Client: The target is a DUF2007 domain-containing protein from a Bacteroidales bacterium, and the binder is a nanobody. Here are the two sequences.
Target: MSKNWSLAYTTTLDYRAQMIKDLLKDHDVEVAIINKKDSAYVLVGEIEIYVLHEKLITAKHLIKSFLENEKSD
Starting nanobody: QVQLVESGGGLVQVGGSLRLSCVVSGSISNIGLIGWYRQAPGKRREMVADINSRGSTFYAGSVKGRFTISRDNAKKTSYLQMNNVKPEDTGVYYCRLYQRRAYWGQGTQVTVSS

Backbone model:
Amino acid sequence: MSKNWSLAYTTTLDYRAQMIKDLLKDHDVEVAIINKKDSAYVLVGEIEIYVLHEKLITAKHLIKSFLENEKSD
Amino acid sequence: QVQLVESGGGLVQVGGSLRLSCVVSGSISNIGLIGWYRQAPGKRREMVADINSRGSTFYAGSVKGRFTISRDNAKKTSYLQMNNVKPEDTGVYYCRLYQRRAYWGQGTQVTVSS
Repeated sequence: MSKNWSLAYTTTLDYRAQMIKDLLKDHDVEVAIINKKDSAYVLVGEIEIYVLHEKLITAKHLIKSFLENEKSD
Repeated sequence: QVQLVESGGGLVQVGGSLRLSCVVSGSISNIGLIGWYRQAPGKRREMVADINSRGSTFYAGSVKGRFTISRDNAKKTSYLQMNNVKPEDTGVYYCRLYQRRAYWGQGTQVTVSS
């Protein structure tokens, strides 16, 4: 059967994309990255992080846990 | 510049308890998401538990109910309390910090004997 990919996160920040990729892979969540920042047809692009659909809930939980550390309060 | 040092590993009998510590040192004011991982010989490294800066936790199914992750933000330390240990818990335990970059500790050996 073909894989069903779902968008889990987008960001313009290279480090954030890399950390979320590492976190997801460390939890055995398969990741596909589409980097649209270098497209000649897009003035402002984002890095898109896709996960397998059946892993989307887990991925969003992990991403939320990571992002909570980035608030200044 | 940022270092993670695990400690507390050693020999423990089946059914026993052991507490691991991960101390984060260096120029870092807020400690982010901390994870514990383990690797047995010949096996892939696997996730054990995570804890974020607000205390939200996530456990691997194989350790849920037996292991407890905690943290002390003032001491920049995470703890992994291992209870009712089993032979399959044997391995090198690593901590990992997810911040603006990811860091690994060097690991501490846990050996479960009967």
Where do they meet?

Consultant: On two stretches of target helix, one running from Tyr15 to His27 and the other from Leu62 to Ser72, plus loop residues Asp28 and Asp73. The site mixes a greasy patch (Met19, Leu23, Phe66) with many acids (Asp22, Asp26, Asp28, Glu68, Glu70, Asp73). In the starting model, the binder's Leu33 and Tyr98 cover Leu23 and Phe66, while its Arg96 and Arg44 form salt bridges with Asp26 and Asp28. Residues are counted straight along each chain, not by an antibody scheme.

Client: How firm is any of this?

Consultant: The structures are models, and each verdict on binding is a prediction computed from the modelled interface, not a measurement. Each mutant is built on the best design so far, which is replaced only by a mutant predicted to be better.

Client: Take phenylalanine 58 to tyrosine in CDR2 with tyrosine 98 to leucine in CDR3. Harmful or helpful?

Consultant: Harmful, by prediction. In the start, Phe58 lies against the target's His27 and His61, and Tyr98 covers Leu23 and Phe66 while hydrogen-bonding to Asp26. The model finds no reliable placement for the mutant, so its new contacts are unknown. Leucine is greasy but not aromatic, and losing the ring at 98 may be the cost, though the edits come as a pair.

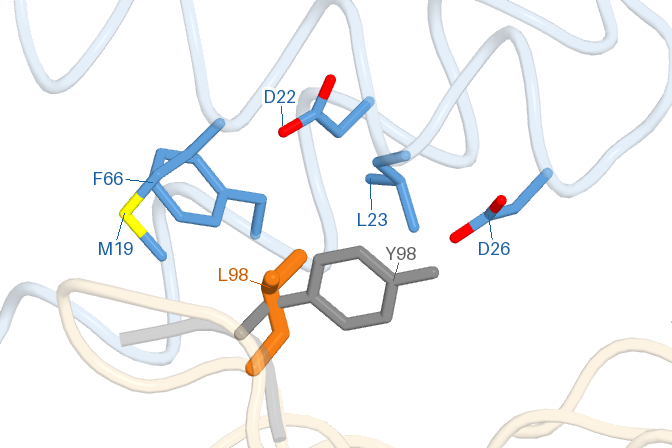
Tyrosine 98 to leucine, old side chain gray and new one orange, beside the target's Met19, Asp22, Leu23, Asp26 and Phe66 in blue. Dashes in these pictures mark polar contacts in a single prediction; the description keeps to bonds found in a majority of the models.

Client: Now tyrosine 98 to phenylalanine with glutamine 99 to glutamate, both in CDR3. Is that likely to be harmful to binding?

Consultant: No, likely neutral, so the start remains the best design so far. Phe98 still covers Leu23 and Phe66 but gives up the hydrogen bond to Asp26. Residue 99 makes only glancing contact before and after. Elsewhere, Tyr37 gains a hydrogen bond to Asp26 and Met47 now lies against it, while Arg44 loses its salt bridge with Asp28 and Ala102 its contact with Met19. Keeping an aromatic ring at 98 probably helps the mutant hold level.

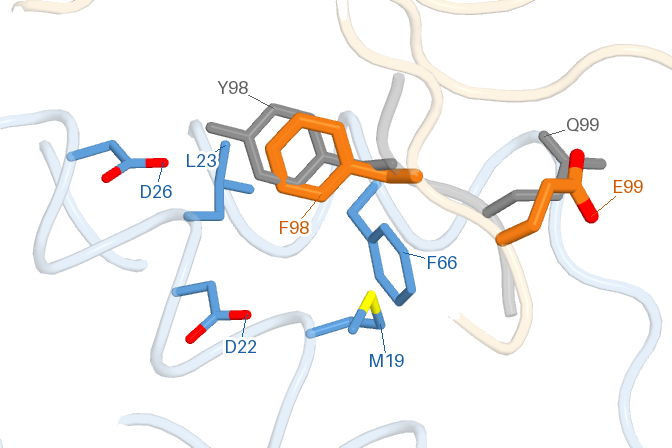
Tyrosine 98 to phenylalanine and glutamine 99 to glutamate, near the target's Met19, Asp22, Leu23, Asp26 and Phe66.

Client: Label serine 53 to lysine in CDR2, with arginine 100 to lysine in CDR3: gain, loss or neutral?

Consultant: Loss, as predicted. Ser53 hydrogen-bonds to the target's Asn69 through both backbone and side chain, and Arg100 rests on Tyr15. The mutant has no dependable modelled pose to compare. Lysine is much longer than serine, so crowding at 53 is a plausible reason, but the pair can't be split.

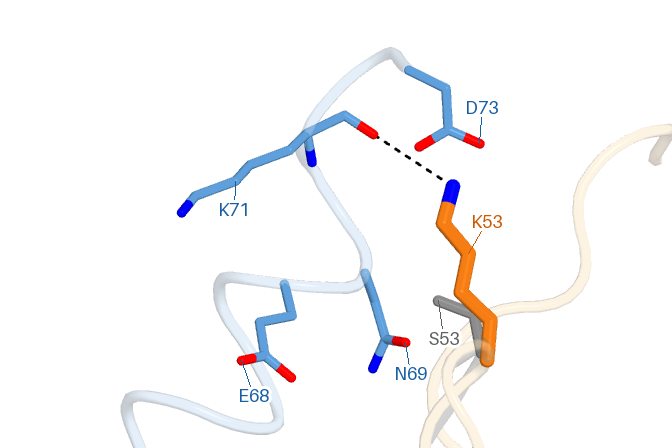
Serine 53 to lysine, with the target's Glu68, Asn69, Lys71 and Asp73.

Client: Does leucine 33 to isoleucine in CDR1, with arginine 96 to phenylalanine in CDR3, make the binder stickier?

Consultant: No, much less sticky, according to the prediction. Leu33 sits on Leu23 and Phe66; Arg96 pairs its positive charge with Asp26. The modelled pose is too uncertain to show what replaces them. Isoleucine resembles leucine in size and greasiness, whereas phenylalanine has no charge to offer Asp26, so the edit at 96 is the likelier culprit, not a proven one.

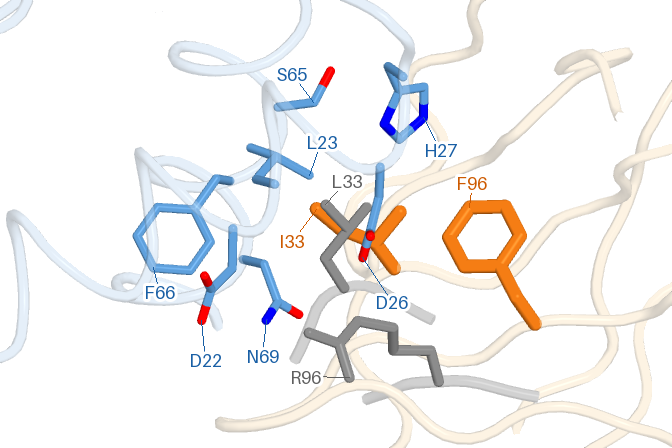
Leucine 33 to isoleucine and arginine 96 to phenylalanine, with the target's Asp22, Leu23, Asp26, His27, Ser65, Phe66 and Asn69.

Client: Arginine 96 to tyrosine and tyrosine 98 to leucine, both in CDR3. Harmful or helpful?

Consultant: Strongly harmful, by prediction. The start's salt bridge from Arg96 to Asp26 and the packing of Tyr98 on Leu23 and Phe66 are both at stake, and no trustworthy pose shows what survives. Tyrosine at 96 is uncharged, which may leave Asp26 without its partner. Leucine 98 could add to the damage.

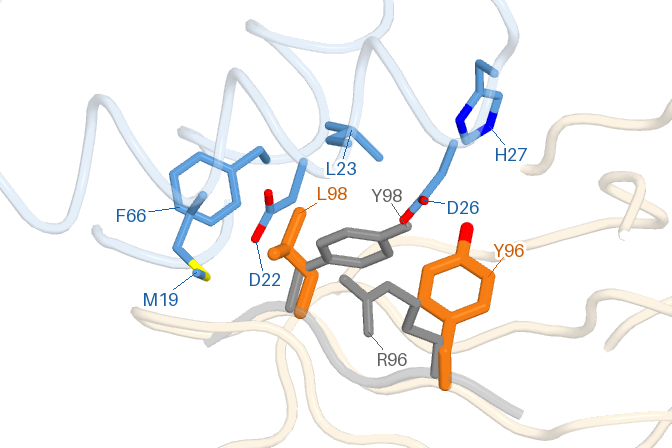
Tyrosine 98 to leucine and arginine 96 to tyrosine, laid onto the earlier design's pose, with the target's Met19, Asp22, Leu23, Asp26, His27 and Phe66.

Client: In CDR2, serine 56 to glycine with phenylalanine 58 to threonine. Likely to be harmful?

Consultant: Yes, likely very harmful. Ser56 only grazes the target's His61 and Ser65, while Phe58 lies against His27 and His61. The mutant's own contacts can't be read with any confidence. Threonine is small and has no aromatic ring to set against the histidines, a probable but unisolated cause.

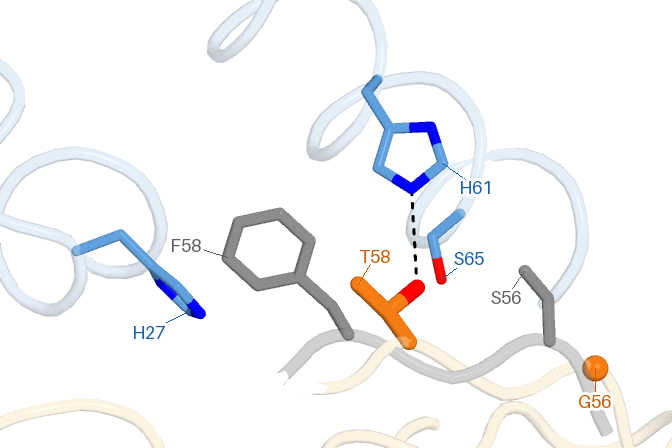
Phenylalanine 58 to threonine and serine 56 to glycine, with the target's His27, His61 and Ser65.

Client: Label glycine 32 to leucine in CDR1 with arginine 100 to phenylalanine in CDR3.

Consultant: Loss, and a large one, in the prediction. Gly32 skims past the target's Asn69, and Arg100 rests on Tyr15. What the new residues touch is unclear, since the modelled placement is unreliable. Leucine puts bulk where glycine has no side chain, so a clash is possible, but the change at 100 may matter as much.

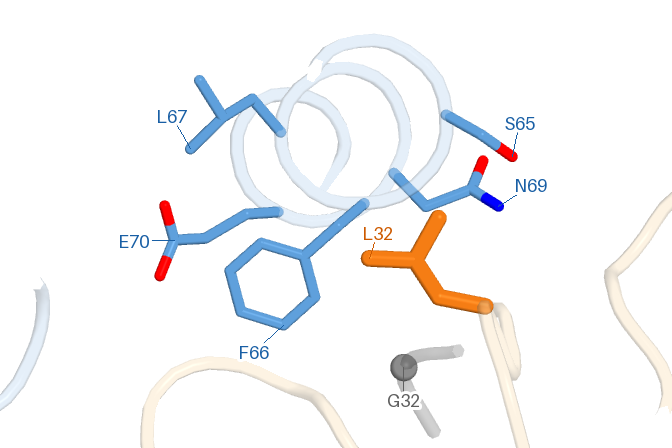
Glycine 32 to leucine, with the target's Ser65, Phe66, Leu67, Asn69 and Glu70.

Client: Two more in CDR3: arginine 100 to proline and alanine 102 to serine. Stickier?

Consultant: No, less sticky, the model suggests. In the start, Arg100 reaches Tyr15 and Ala102 touches Met19. Neither contact can be traced in the mutant, whose pose stays unsettled. Proline is far shorter than arginine and may not reach Tyr15, though serine's polarity beside Met19 could also count.

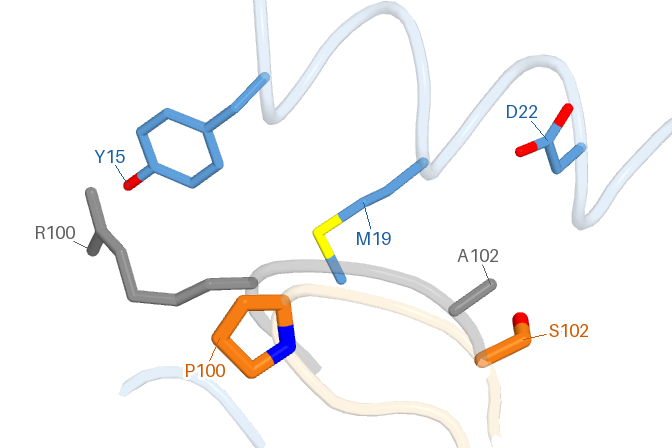
Arginine 100 to proline and alanine 102 to serine, with the target's Tyr15, Met19 and Asp22.

Client: Glycine 32 to asparagine in CDR1 with aspartate 50 to threonine in CDR2. Harmful or helpful?

Consultant: Harmful, it is predicted. Asp50 hydrogen-bonds to the target's His27, and Gly32 passes close to Asn69. The model offers no firm view of either afterward. Threonine lacks aspartate's negative charge, which may make it a weaker partner for histidine, but the asparagine could equally be to blame.

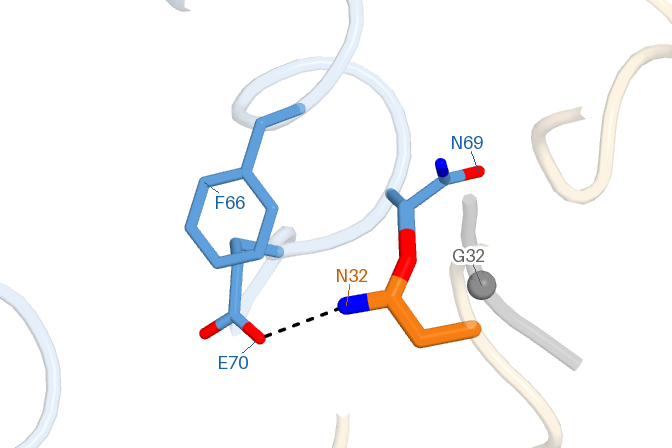
Glycine 32 to asparagine, with the target's Phe66, Asn69 and Glu70.

Client: The same glycine 32 to asparagine, now with arginine 100 to serine. Is it likely to be harmful to binding?

Consultant: Yes, likely harmful. Again the start has Gly32 near Asn69 and Arg100 on Tyr15, and again the mutant's arrangement is left open. Serine is short and uncharged, so it probably can't stand in for arginine at 100. This mutant doesn't show which edit weighs more.

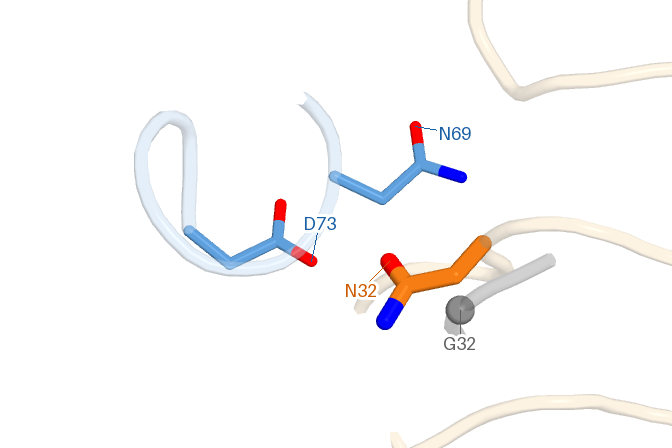
Glycine 32 to asparagine, with the target's Asn69 and Asp73.

Client: Label asparagine 52 to histidine in CDR2 with arginine 100 to phenylalanine in CDR3.

Consultant: Loss, predicted to be large. The side chain of Asn52 hydrogen-bonds to the backbone of Ser65 and to Glu68, and Arg100 covers Tyr15. No convincing pose shows whether histidine recovers any of that. Histidine is bulkier than asparagine and may not fit the same space, but phenylalanine 100 shares the suspicion.

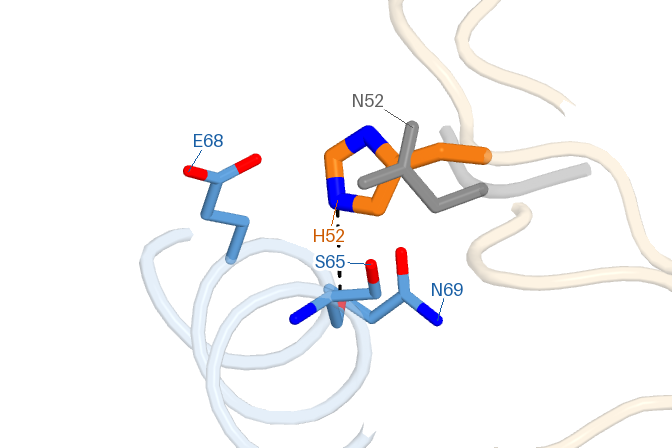
Asparagine 52 to histidine, with the target's Ser65, Glu68 and Asn69.

Client: Does glycine 32 to proline, with arginine 100 to lysine, make the binder stickier?

Consultant: No, less sticky, by prediction. The starting contacts are the familiar ones, Gly32 beside Asn69 and Arg100 on Tyr15, and their replacements can't be placed reliably. Lysine keeps the positive charge at 100, so charge there isn't enough to save the pair. Proline's rigid ring may suit CDR1 poorly where glycine is flexible.

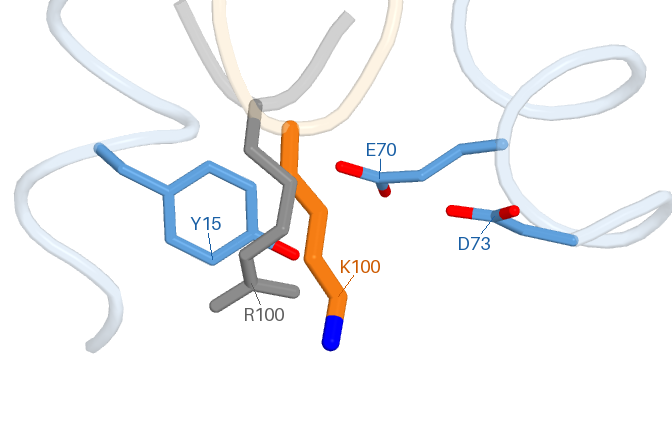
Arginine 100 to lysine, with the target's Tyr15, Glu70 and Asp73.

Client: Phenylalanine 58 to asparagine in CDR2 with arginine 100 to tyrosine in CDR3. Harmful or helpful?

Consultant: Harmful, the prediction says. Phe58 gives up its place against His27 and His61, and Arg100 its place on Tyr15, with nothing dependable modelled in return. Asparagine is smaller, polar and not aromatic, so it may be a poor substitute at 58. The tyrosine's share is unknown.

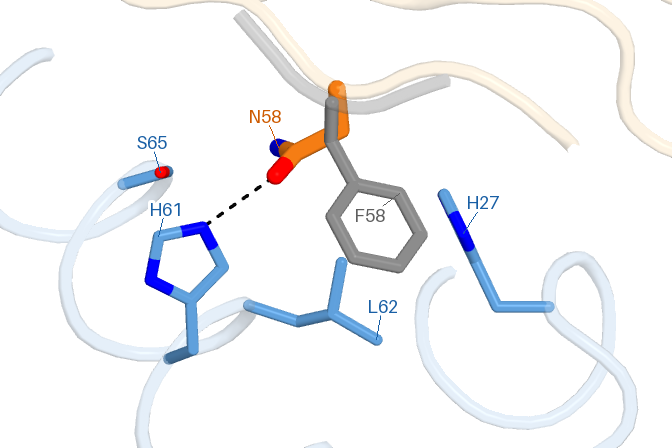
Phenylalanine 58 to asparagine, with the target's His27, His61, Leu62 and Ser65.

Client: Asparagine 52 to histidine again, this time with arginine 96 to histidine. Likely to be harmful?

Consultant: Yes, likely very harmful. Asn52's hydrogen bonds to Ser65 and Glu68 and Arg96's salt bridge with Asp26 are all put at risk, and the mutant's pose is too doubtful to check them. Histidine is mostly uncharged at neutral pH, so it is probably a weak replacement for arginine opposite Asp26. The edit at 52 may contribute.

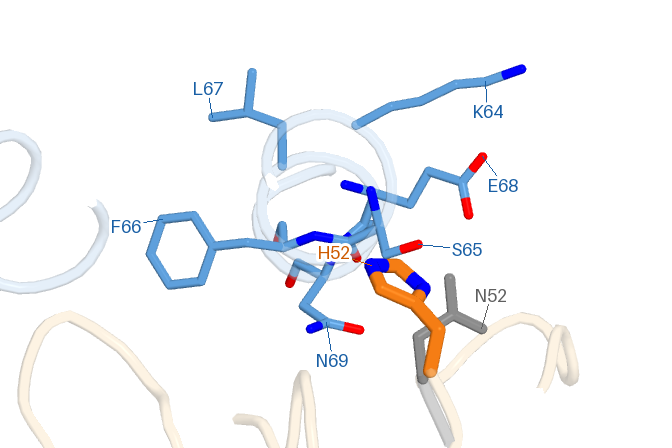
Asparagine 52 to histidine, laid onto the earlier design's pose, with the target's Lys64, Ser65, Phe66, Leu67, Glu68 and Asn69.

Client: Label asparagine 30 to serine in CDR1 with tyrosine 98 to tryptophan in CDR3.

Consultant: Neutral, as predicted, so the start is still the best design so far. Asn30 has no steady contact, and Ser30 only grazes Ser72 and Asp73. Trp98 spreads over Met19, Asp22, Leu23 and Phe66 but drops the hydrogen bond to Asp26. Tyr37 picks up a bond to Asp26, while Arg44 loses its salt bridge and Asn52 its bond to Ser65. The broad aromatic ring probably preserves the packing, with gains and losses roughly cancelling.

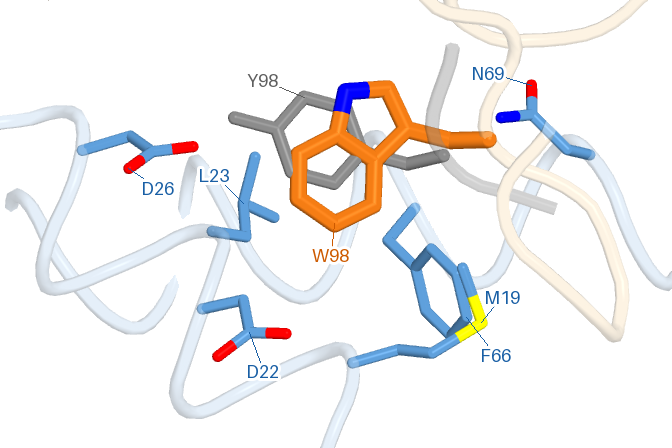
Tyrosine 98 to tryptophan, with the target's Met19, Asp22, Leu23, Asp26, Phe66 and Asn69.

Client: Asparagine 30 to serine with leucine 33 to isoleucine, both in CDR1. Stickier?

Consultant: Yes, stickier, by prediction, and this mutant becomes the best design so far. Ser30 now hydrogen-bonds to Asn69 and Ser72, and Ile33 keeps Leu23 and Phe66 while adding Ser65. The whole pose shifts: Tyr37 bonds to Asp26 and Asp50 packs against His27, but Arg44 loses Asp28 and Asn52 its bond to Ser65. Small, polar serine seems to suit this polar edge of the target, although the two edits aren't separated.

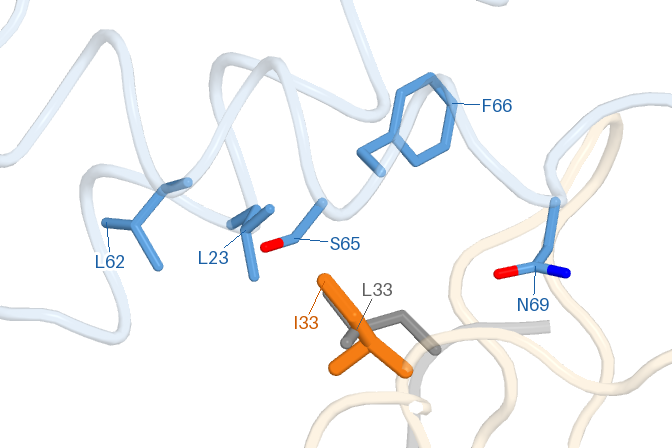
Leucine 33 to isoleucine, with the target's Leu23, Leu62, Ser65, Phe66 and Asn69.

Client: On that design, arginine 54 to isoleucine in CDR2 with glutamine 99 to serine in CDR3. Harmful or helpful?

Consultant: Helpful, and by a large margin, in the prediction; both edits are carried forward. Arg54 gives up a salt bridge with Glu68, and Ile54 touches nothing steadily. Ser99 keeps Gln99's hydrogen bond to the backbone of Asn69 and adds one to Asp73. The backbones of Gly32 and Ile33 now bond to Asn69, and Ser53 bonds to Glu68, while Ser30 loses its side-chain bonds. Serine's small size may let it settle between Asn69 and Asp73. The contacts don't explain why losing a salt bridge is tolerated.

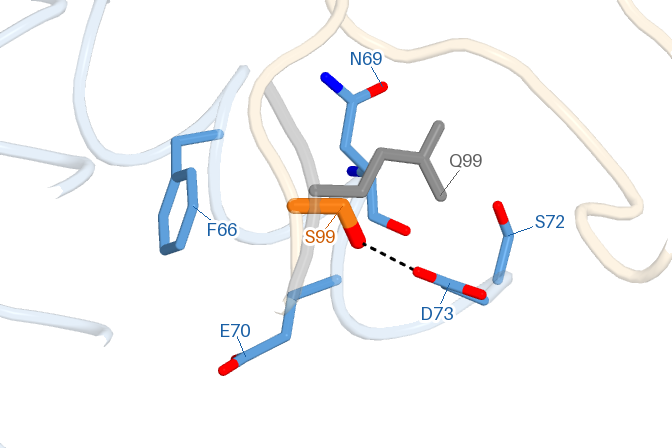
Glutamine 99 to serine, with the target's Phe66, Asn69, Glu70, Ser72 and Asp73.

Client: So which design is the overall best?

Consultant: This one, carrying serine 30, isoleucine 33, isoleucine 54 and serine 99, and predicted to be far better than the start.
Final nanobody: QVQLVESGGGLVQVGGSLRLSCVVSGSISSIGIIGWYRQAPGKRREMVADINSIGSTFYAGSVKGRFTISRDNAKKTSYLQMNNVKPEDTGVYYCRLYSRRAYWGQGTQVTVSS

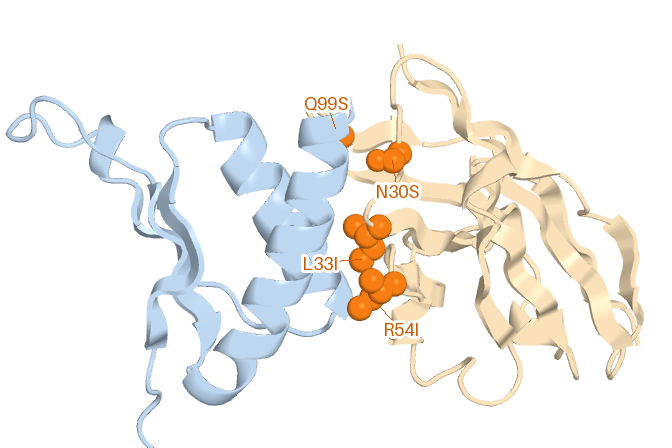
The whole modelled complex, target pale blue and binder pale orange, with the side chains that differ from the start as orange spheres.

Client: What does this target want from a binder?

Consultant: At the greasy patch, the predictions favor an aromatic residue at 98: tyrosine, phenylalanine and tryptophan all hold up, while both mutants with leucine fall. Isoleucine at 33 also works there, beside Leu23 and Ser65. Opposite Asp26, they favor arginine at 96; phenylalanine, tyrosine and histidine all go with large predicted losses, though always alongside another edit.

Around Asn69, Ser72 and Asp73, small and polar looks best: serine at 30 and 99, with glycine at 32 leaving its backbone free to bond to Asn69. Asparagine, leucine and proline at 32 all sit in weaker mutants, so adding a side chain there looks risky.

Client: And the remaining positions?

Consultant: Phenylalanine at 58 is worth keeping against His27; threonine and asparagine do poorly, and tyrosine is tried only beside the doubtful leucine 98. Arginine at 100 is also the safer choice, since lysine, phenylalanine, proline, serine and tyrosine all appear in weaker mutants, none tested alone. Aspartate 50, serine 53 and alanine 102 keep useful contacts in the final model, but the evidence on replacing them is thin. Asparagine 52 is less clear: histidine there fares badly twice, yet the final model shows no notable contact for it. Finally, more charge isn't automatically better on this acidic surface: the top design does without arginine 54's salt bridge.